The target was a MarR family transcriptional regulator.

Target sequence: MAKLTNYQLNTLRAISEGQVMLRGRFDRYWWESTDTLCSAVARRLKSKGLIKTVYLNPVRDRVELTASGFQTIEGANQ

Starting antibody Fv, numbered sequentially along each chain: VH: QVQLVQSGAEVKKPGASVKVSCKAFGYTFTSYATHWVRQAPGQGLEWVGWISEYHLPPRYAQKFQGRVTMTRDTSISTAYMELSRLRSDDTAVYYCARGAKDNMFTMDSWGQGTMVTVSS VL: DIQMTQSPSSVSASVGDRVTIACQASQYINTNVNWYQQRPGKAPQLLIYKASNLQSGVPSRFSGSGSGTDFTLTINSLQPEDFATYYCQQIDLLPLTFGGGTKLEIK

Modelled complex:
């Protein structure tokens, strides 16, 4: 399995620590607290099965870690 | 043999707190997640939360946010769940369970349960 | 949150019977379902993980199937020790959630 970049791994860690990532129109992703776009890394992590989007309202989804997402963080910390 | 041994039954009054312990045997405690699940009398199973890794923050079901704290003492291979501001609908058996190595969300070994009774 | 709907809530059967228990998820969860057995007064025990994988030490008369939203647990040739309550559990996303349970009773 291909190794995650530090940026990808730190993105997973941020979500695991309670930082809120949202998805909206045009498949854009951003951090709620800073309004910082993170669409490229989010799409990559989703394609790897490490995150999943969850319906929040008609205009936004929130992002959650999958079991694989948590296991990836655990493996990197060892 | 994998085994989780929980602390004994508790009787509490509304407004009090309870802390349940879960001691692990037969495995490397720090390499596995620990879940807490409760079951009210005659009812089904309800996930309370988990602690997935020593340095990661625990995650709780929304209904317990602000009232539950999950911790671990790795020196004695023991997990704890503390529930505060108890009310009568917190009466339940509380189980700890080990998350499987290959899937942390799978509970492959369970403690015997701890009955917590909340009555005035 | 992902809701798991179990049916039936109870079933009566005889030793030697074949029983099928159903579980439906409120959204698509691939094969991310586990099944647990709980005997009266005991903690649950894992039977099936990821829809169809038999946990070590579980008799081969237990099997699971399904993908997407619809899942089943099948018990072939019931034995006296199989009279218990069975729960499905989704393992797709936190918070983890269980079905309401199916009580299997002796006829």
């Amino acid at each position: 399995m291909a190794k995650l970049t530090n940026y990808q791994l730190n993105t997973l860690r941020a979500i695991s620590e309670g930082q809120v990532m949202l998805r909206g129109r045009f498949d854009r992703y951003w951090w709620e607290s800073t309004d910082t776009l993170c669409s490229a890394v989010a799409r990559r992590l989703k394609s790897k099965g490490l995150i999943k989007t969850v319906y929040l309202n008609p205009v936004r989804d929130r992002v959650e870690l999958t079991a694989s997402g948590f296991q990836t963080i655990e493996g990197a910390n060892q | 043999q994998v085994q989780l041994v929980q602390s004994g039954a508790e009787v509490k009054k509304p407004g009090a707190s309870v802390k349940v312990s879960c001691k692990a045997f037969g495995y490397t405690f720090t390499s596995y997640a620990t879940h807490w699940v409760r079951q009210a009398p005659g009812q089904g199973l309800e996930w309370v939360g988990w602690i997935s890794e020593y340095h990661l923050p625990p995650r709780y079901a929304q209904k317990f946010q602000g009232r539950v704290t999950m911790t671990r003492d790795t020196s004695i291979s023991t997990a704890y769940m503390e529930l505060s501001r108890l009310r009568s609908d917190d009466t339940a058996v509380y189980y700890c369970a080990r998350g499987a190595k290959d899937n942390m969300f799978t509970m492959d070994s369970w403690g015997q349960g701890t009955m917590v009774t909340v009555s005035s | 949150d992902i809701q798991m709907t179990q049916s039936p809530s109870s079933v009566s059967a005889s030793v030697g019977d074949r029983v099928t228990i159903a579980c439906q998820a409120s959204q698509y969860i691939n094969t991310n379902v586990n099944w647990y057995q709980q005997r009266p007064g005991k903690a649950p025990q894992l039977l099936i993980y990821k829809a169809s994988n038999l946990q070590s030490g579980v008799p081969s008369r237990f099997s699971g199937s399904g993908s997407g939203t619809d899942f089943t647990l099948t018990i072939n040739s019931l034995q006296p020790e199989d009279f218990a309550t069975y729960y499905c559990q989704q393992i797709d996303l936190l918070p983890l959630t269980f079905g309401g349970g199916t009580k299997l009773e002796i006829k």

All structures and binding effects described here were predicted, and none were measured.

The first design carried heavy-chain N103T in CDR-H3, where Asn103 only grazed target Ala67 and Gln71. The variant showed greatly reduced predicted binding. It could not be placed reliably on the target, and the sparse contacts of Asn103 did not explain so large a loss. The branched threonine may have disturbed the shape of the loop. The starting design remained the incumbent.

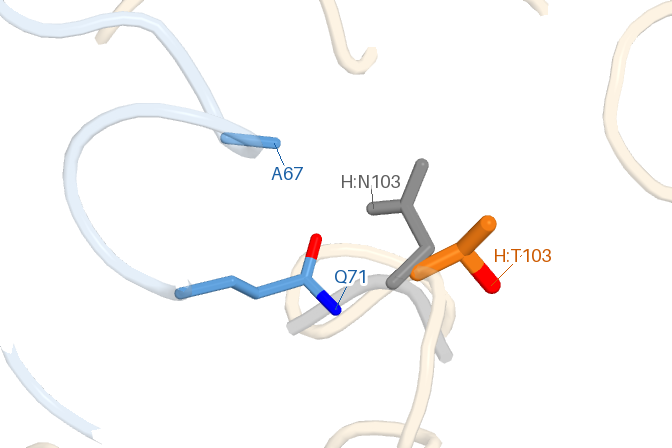
Heavy-chain N103T overlaid on the earlier pose, with the old side chain in gray, the new one in orange, and target Ala67 and Gln71 in blue. Each close-up shows one of several predicted models, with close polar atoms joined by dashes; the text goes by what most predictions agree on, which may be fewer bonds.

Light-chain L93K replaced a CDR-L3 leucine that rested against target Lys52. With L93K, the binder was expected to bind far less tightly. No dependable complex emerged, plausibly because the substitution traded a nonpolar contact for a positive charge beside the target's own lysine. Leu93 was retained.

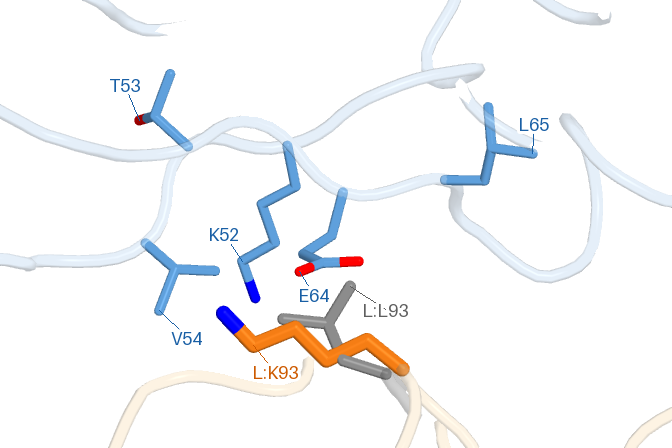
Light-chain L93K overlaid on the earlier pose, near target Lys52, Val54 and Glu64.

Heavy-chain W50K changed the CDR-H2 tryptophan that lay against target Phe70. Engagement with the target was predicted to be severely impaired. The binding mode became uncertain, probably because a slender, charged lysine could not replace the broad ring system covering the phenylalanine. The substitution was dropped.

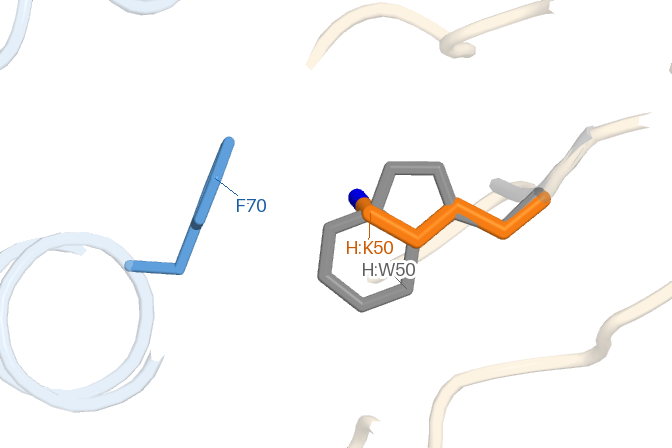
Heavy-chain W50K overlaid on the earlier pose, beside target Phe70.

Light-chain L93F put an aromatic ring in place of the leucine touching target Lys52. It was expected to weaken binding sharply, and the incumbent stood. The model found no trustworthy arrangement of the complex. Since phenylalanine is also nonpolar, the result suggested that size and shape mattered here as well as charge.

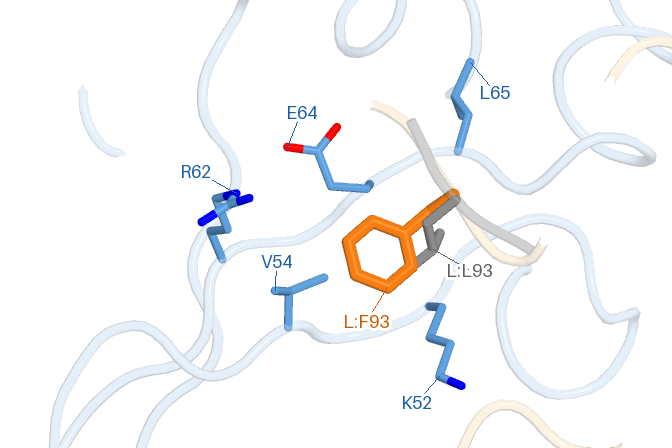
Light-chain L93F with target Lys52, Val54, Arg62, Glu64 and Leu65.

Heavy-chain Y54K altered a CDR-H2 tyrosine that had no consistent contact with the target. The model indicated a stronger interface, and this design became the incumbent. Lys54 made a backbone hydrogen bond to target Glu74 and leaned on target Gln78, although the salt bridge between heavy-chain Arg59 and target Glu64 was lost. A flexible, positive side chain may have helped the loop settle near the acidic Glu74 and the target's C-terminal tail.

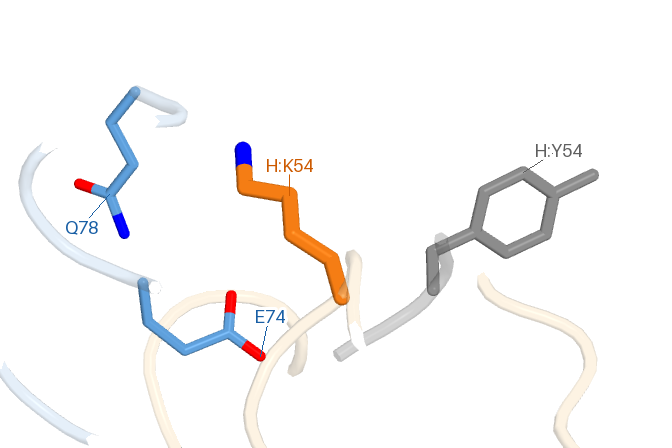
Heavy-chain Y54K with target Glu74 and Gln78.

Light-chain Y28F removed the hydroxyl from a CDR-L1 tyrosine whose backbone was hydrogen-bonded to target Lys52. The variant showed essentially unchanged predicted binding and was not carried forward. Phe28 made the same bond. Because that contact ran through the main chain, the hydroxyl was probably dispensable.

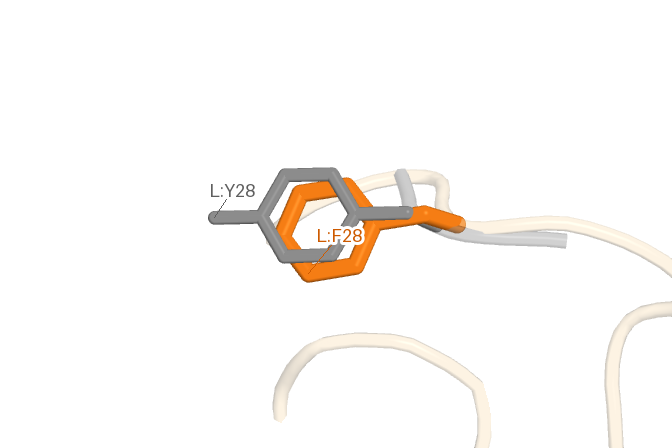
Light-chain Y28F, with no target residue near enough to be drawn.

Heavy-chain M104H exchanged the CDR-H3 methionine nestled against target Phe70 and Gln71. With M104H, the binder was expected to bind much less tightly, so Met104 stayed. The new contacts could not be modelled with confidence. A rigid, more polar imidazole presumably fitted this helical surface less well than the pliable, nonpolar methionine.

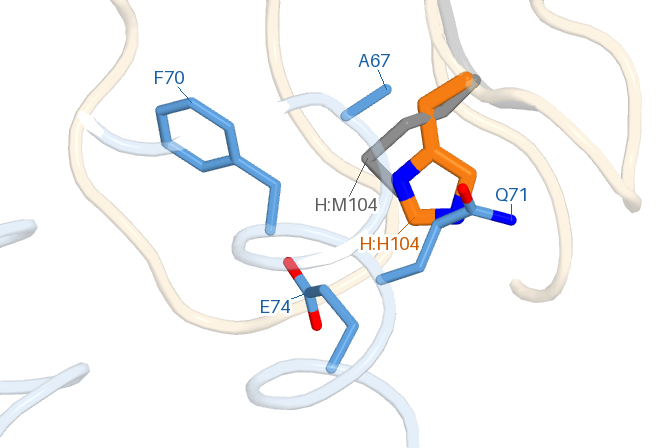
Heavy-chain M104H overlaid on the earlier pose, with target Ala67, Phe70, Gln71 and Glu74.

Heavy-chain S52G removed the side chain of a CDR-H2 serine that touched target Glu74 and formed a hydrogen bond with it. Engagement was predicted to be enhanced, and S52G joined Y54K in the incumbent. Gly52 made only glancing contact with Glu74, so its own interactions did not account for the gain. Its small size or backbone freedom may have let neighboring loop residues sit more favorably.

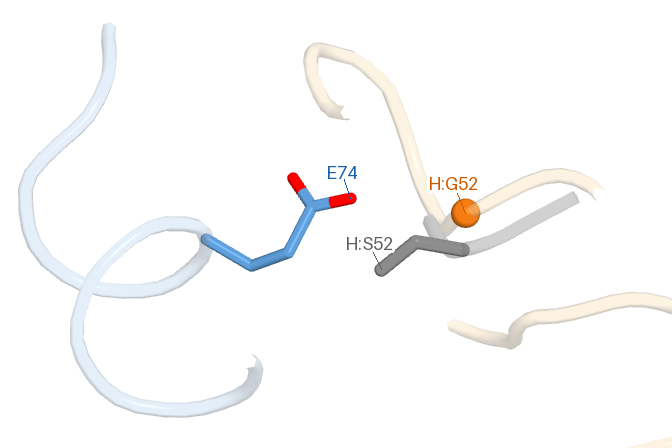
Heavy-chain S52G with target Glu74.

Light-chain L93I swapped the leucine beside target Lys52 for its isomer. It was expected to leave binding about as it was, and the incumbent was kept. Ile93 touched target Lys52, Val54 and Glu64. Elsewhere, heavy-chain Pro57 met target Glu17, and salt bridges linked heavy-chain Arg59 to target Glu64 and light-chain Asp1 to target Arg62, while heavy-chain Leu56 lost its backbone hydrogen bond to target Glu74. The added contacts brought no net benefit. Taken with the lysine and phenylalanine designs, this suggested that position 93 suited a medium-sized aliphatic residue.

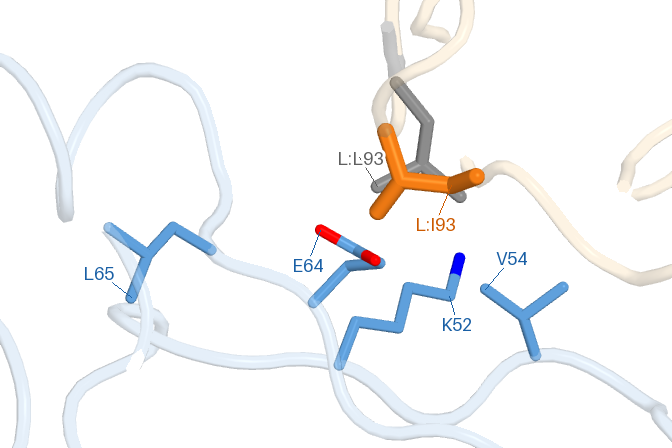
Light-chain L93I with target Lys52, Val54, Glu64 and Leu65.

Heavy-chain E53N replaced a CDR-H2 glutamate that lay against target Glu74 and made a backbone hydrogen bond to it, bringing two negative charges close together. The model left the strength of the interface roughly intact, and the substitution was not adopted. Asn53 still touched Glu74, but both the charge conflict and the hydrogen bond were gone. The two effects may have cancelled.

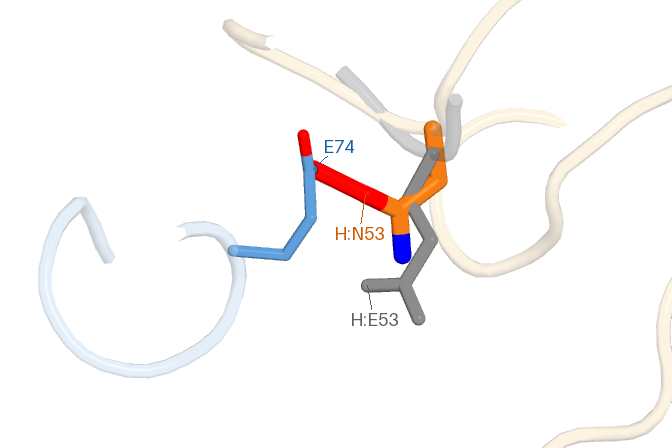
Heavy-chain E53N with target Glu74.

Heavy-chain E53Y put tyrosine in place of the same glutamate next to target Glu74. The variant showed improved predicted binding and became the incumbent, now S52G/E53Y/Y54K. Tyr53 kept both the close contact and the backbone bond with Glu74. Heavy-chain Lys54 gained a hydrogen bond to the backbone of target Ala76, and heavy-chain His55 exchanged contact with target Asn77 for Ile73 and Glu74. The neutral ring probably relieved the repulsion while supporting a closer fit of the loop.

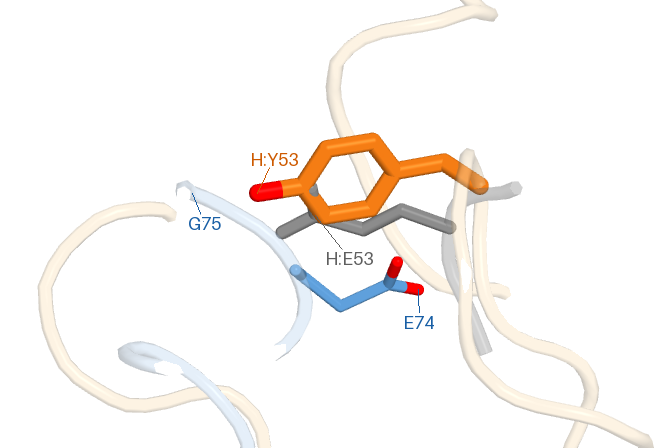
Heavy-chain E53Y with target Glu74 and Gly75.

Light-chain D92Y changed the CDR-L3 aspartate that sat against target Lys52 in a salt bridge. With D92Y, the binder was expected to bind far less tightly, and Asp92 was retained. No reliable placement was found. Loss of the charge pair was a likely cause, though the bulk of tyrosine could also have contributed.

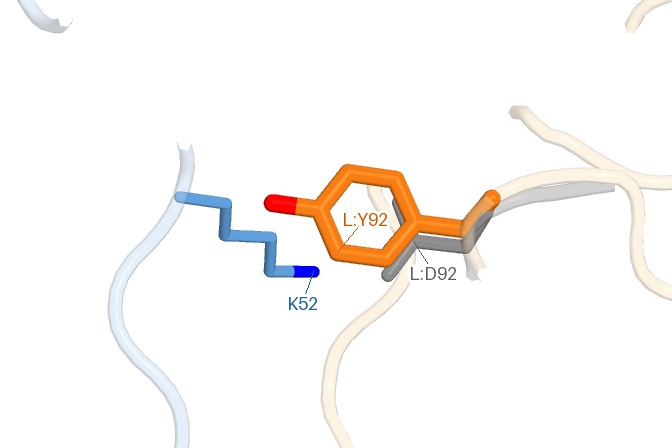
Light-chain D92Y overlaid on the earlier pose, beside target Lys52.

Heavy-chain K54R exchanged the lysine that made a backbone hydrogen bond to target Glu74 and also bonded to the main chain of target Ala76. Engagement was predicted to be preserved at about the same level, so Lys54 stayed. Arg54 kept both bonds and added some packing against Glu74. Either long, positive side chain appeared to serve here.

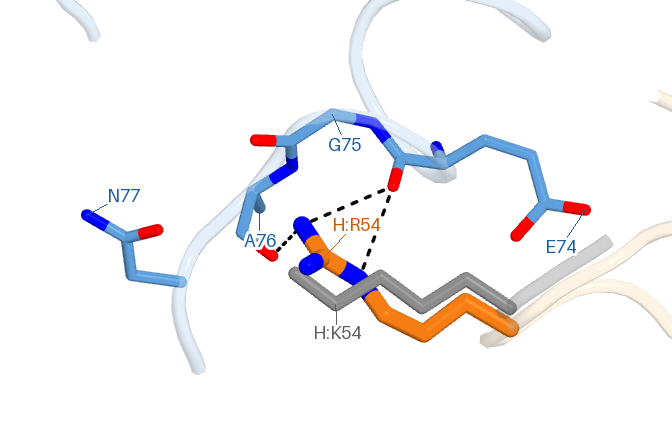
Heavy-chain K54R with target Glu74, Gly75, Ala76 and Asn77.

Heavy-chain M104Q replaced the methionine that, in this incumbent, contacted target Phe70, Gln71 and Glu74. It was expected to weaken binding greatly and was set aside. Gln104 touched only Gln71. Heavy-chain Arg59 reached target Phe70, but heavy-chain Lys54 lost its bond to target Ala76, and heavy-chain His55 parted from target Ile73. Glutamine resembles methionine in length, so this result and the histidine design together pointed to a need for nonpolar character beside Phe70.

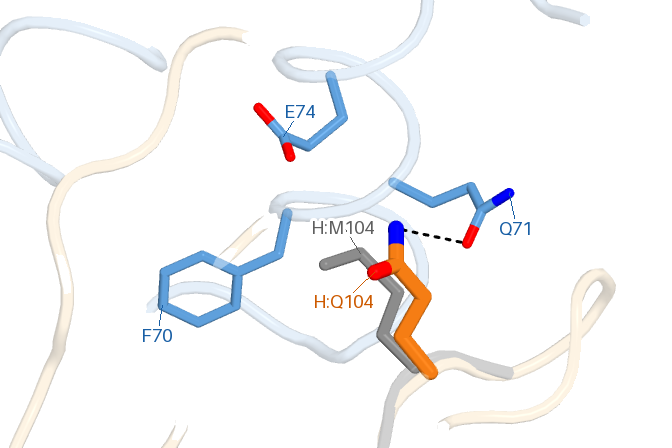
Heavy-chain M104Q with target Phe70, Gln71 and Glu74.

Heavy-chain Y53R introduced a positive charge where tyrosine had rested on target Glu74 and bonded to it through the backbone. The model indicated a weaker interface, and Tyr53 was kept. Arg53 retained both contacts but formed no salt bridge. Heavy-chain Lys54 lost its bond to target Ala76, while heavy-chain His55 left target Ile73 and Glu74 to touch Asn77 and bond to its backbone. This largely reversed the rearrangement seen with tyrosine, suggesting that the seating of the loop mattered more than an opposite charge.

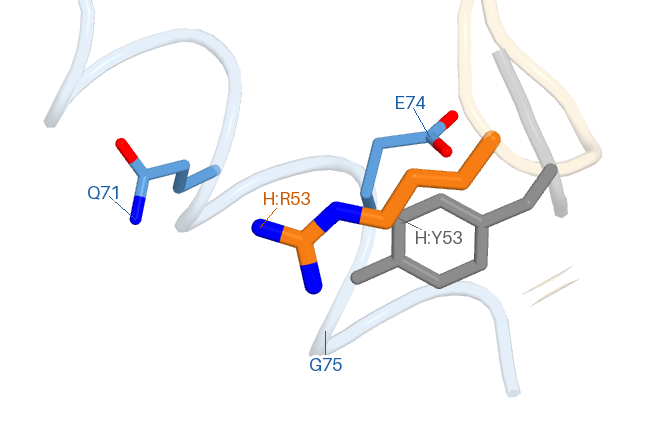
Heavy-chain Y53R with target Gln71, Glu74 and Gly75.

Heavy-chain L56R altered a CDR-H2 leucine that lay across target Phe70, Ile73 and Glu74, with a backbone hydrogen bond to Glu74. The variant showed much reduced predicted binding and was not kept. Arg56 held no lasting contact with the target. Heavy-chain Tyr53 lost its backbone bond to target Glu74, and heavy-chain His55 no longer rested against that residue. Heavy-chain Lys54 touched target Asn77 but lost its bond to Ala76. A long, charged side chain probably could not occupy the hydrophobic patch and unsettled the surrounding loop.

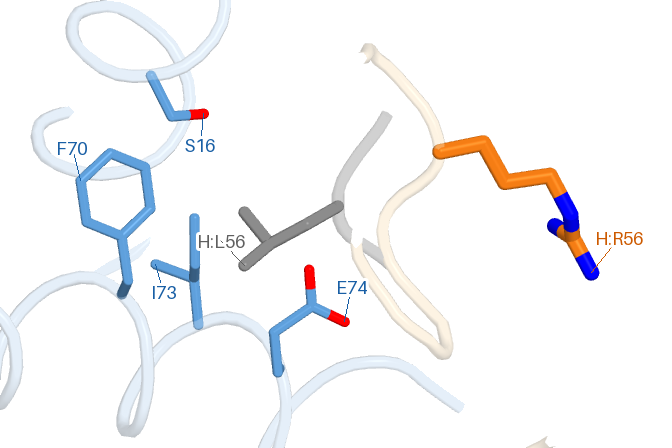
Heavy-chain L56R with target Ser16, Phe70, Ile73 and Glu74.

The best design overall was heavy-chain S52G/E53Y/Y54K. It was predicted to bind far better than the starting Fv, and its interface was modelled with confidence.

Final sequence: VH: QVQLVQSGAEVKKPGASVKVSCKAFGYTFTSYATHWVRQAPGQGLEWVGWIGYKHLPPRYAQKFQGRVTMTRDTSISTAYMELSRLRSDDTAVYYCARGAKDNMFTMDSWGQGTMVTVSS VL: DIQMTQSPSSVSASVGDRVTIACQASQYINTNVNWYQQRPGKAPQLLIYKASNLQSGVPSRFSGSGSGTDFTLTINSLQPEDFATYYCQQIDLLPLTFGGGTKLEIK

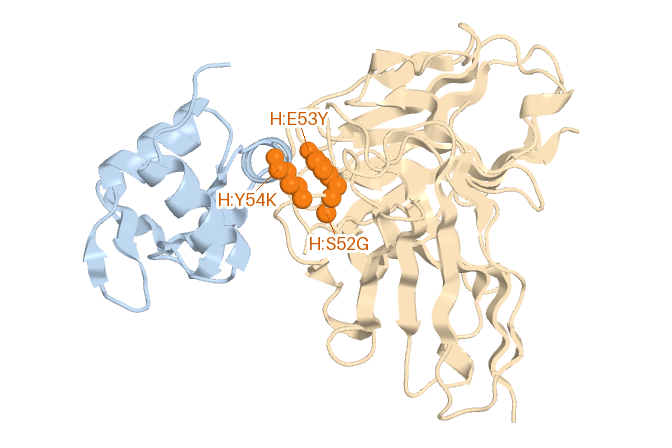
The whole final complex, with the target in pale blue, the binder in pale orange and heavy-chain S52G/E53Y/Y54K as orange spheres.

The predictions favored a binder that covered the target helix around Phe70 with nonpolar side chains. Heavy-chain Trp50, Leu56, Met104 and Phe105 and light-chain Leu94 all met that residue, and the charged or polar replacements tried at the first three were very costly. The backbones of heavy-chain Lys101 and Asp102 bonded to target Gln71, and the adjoining Asn103 was strongly preferred to threonine despite making little contact.

Around target Glu74 and Ala76, the predictions favored a CDR-H2 loop held by backbone hydrogen bonds from heavy-chain positions 53 to 56. It did best with glycine at 52, tyrosine at 53 rather than glutamate, asparagine or arginine, and lysine or arginine at 54.

At target Lys52, they favored an acidic residue at light-chain 92 and leucine or isoleucine at 93, while light-chain 28 accepted tyrosine or phenylalanine. The changes to avoid were aromatic bulk at light-chain 92 or 93, a positive charge at 93, and polar groups in place of the hydrophobic cover over target Phe70.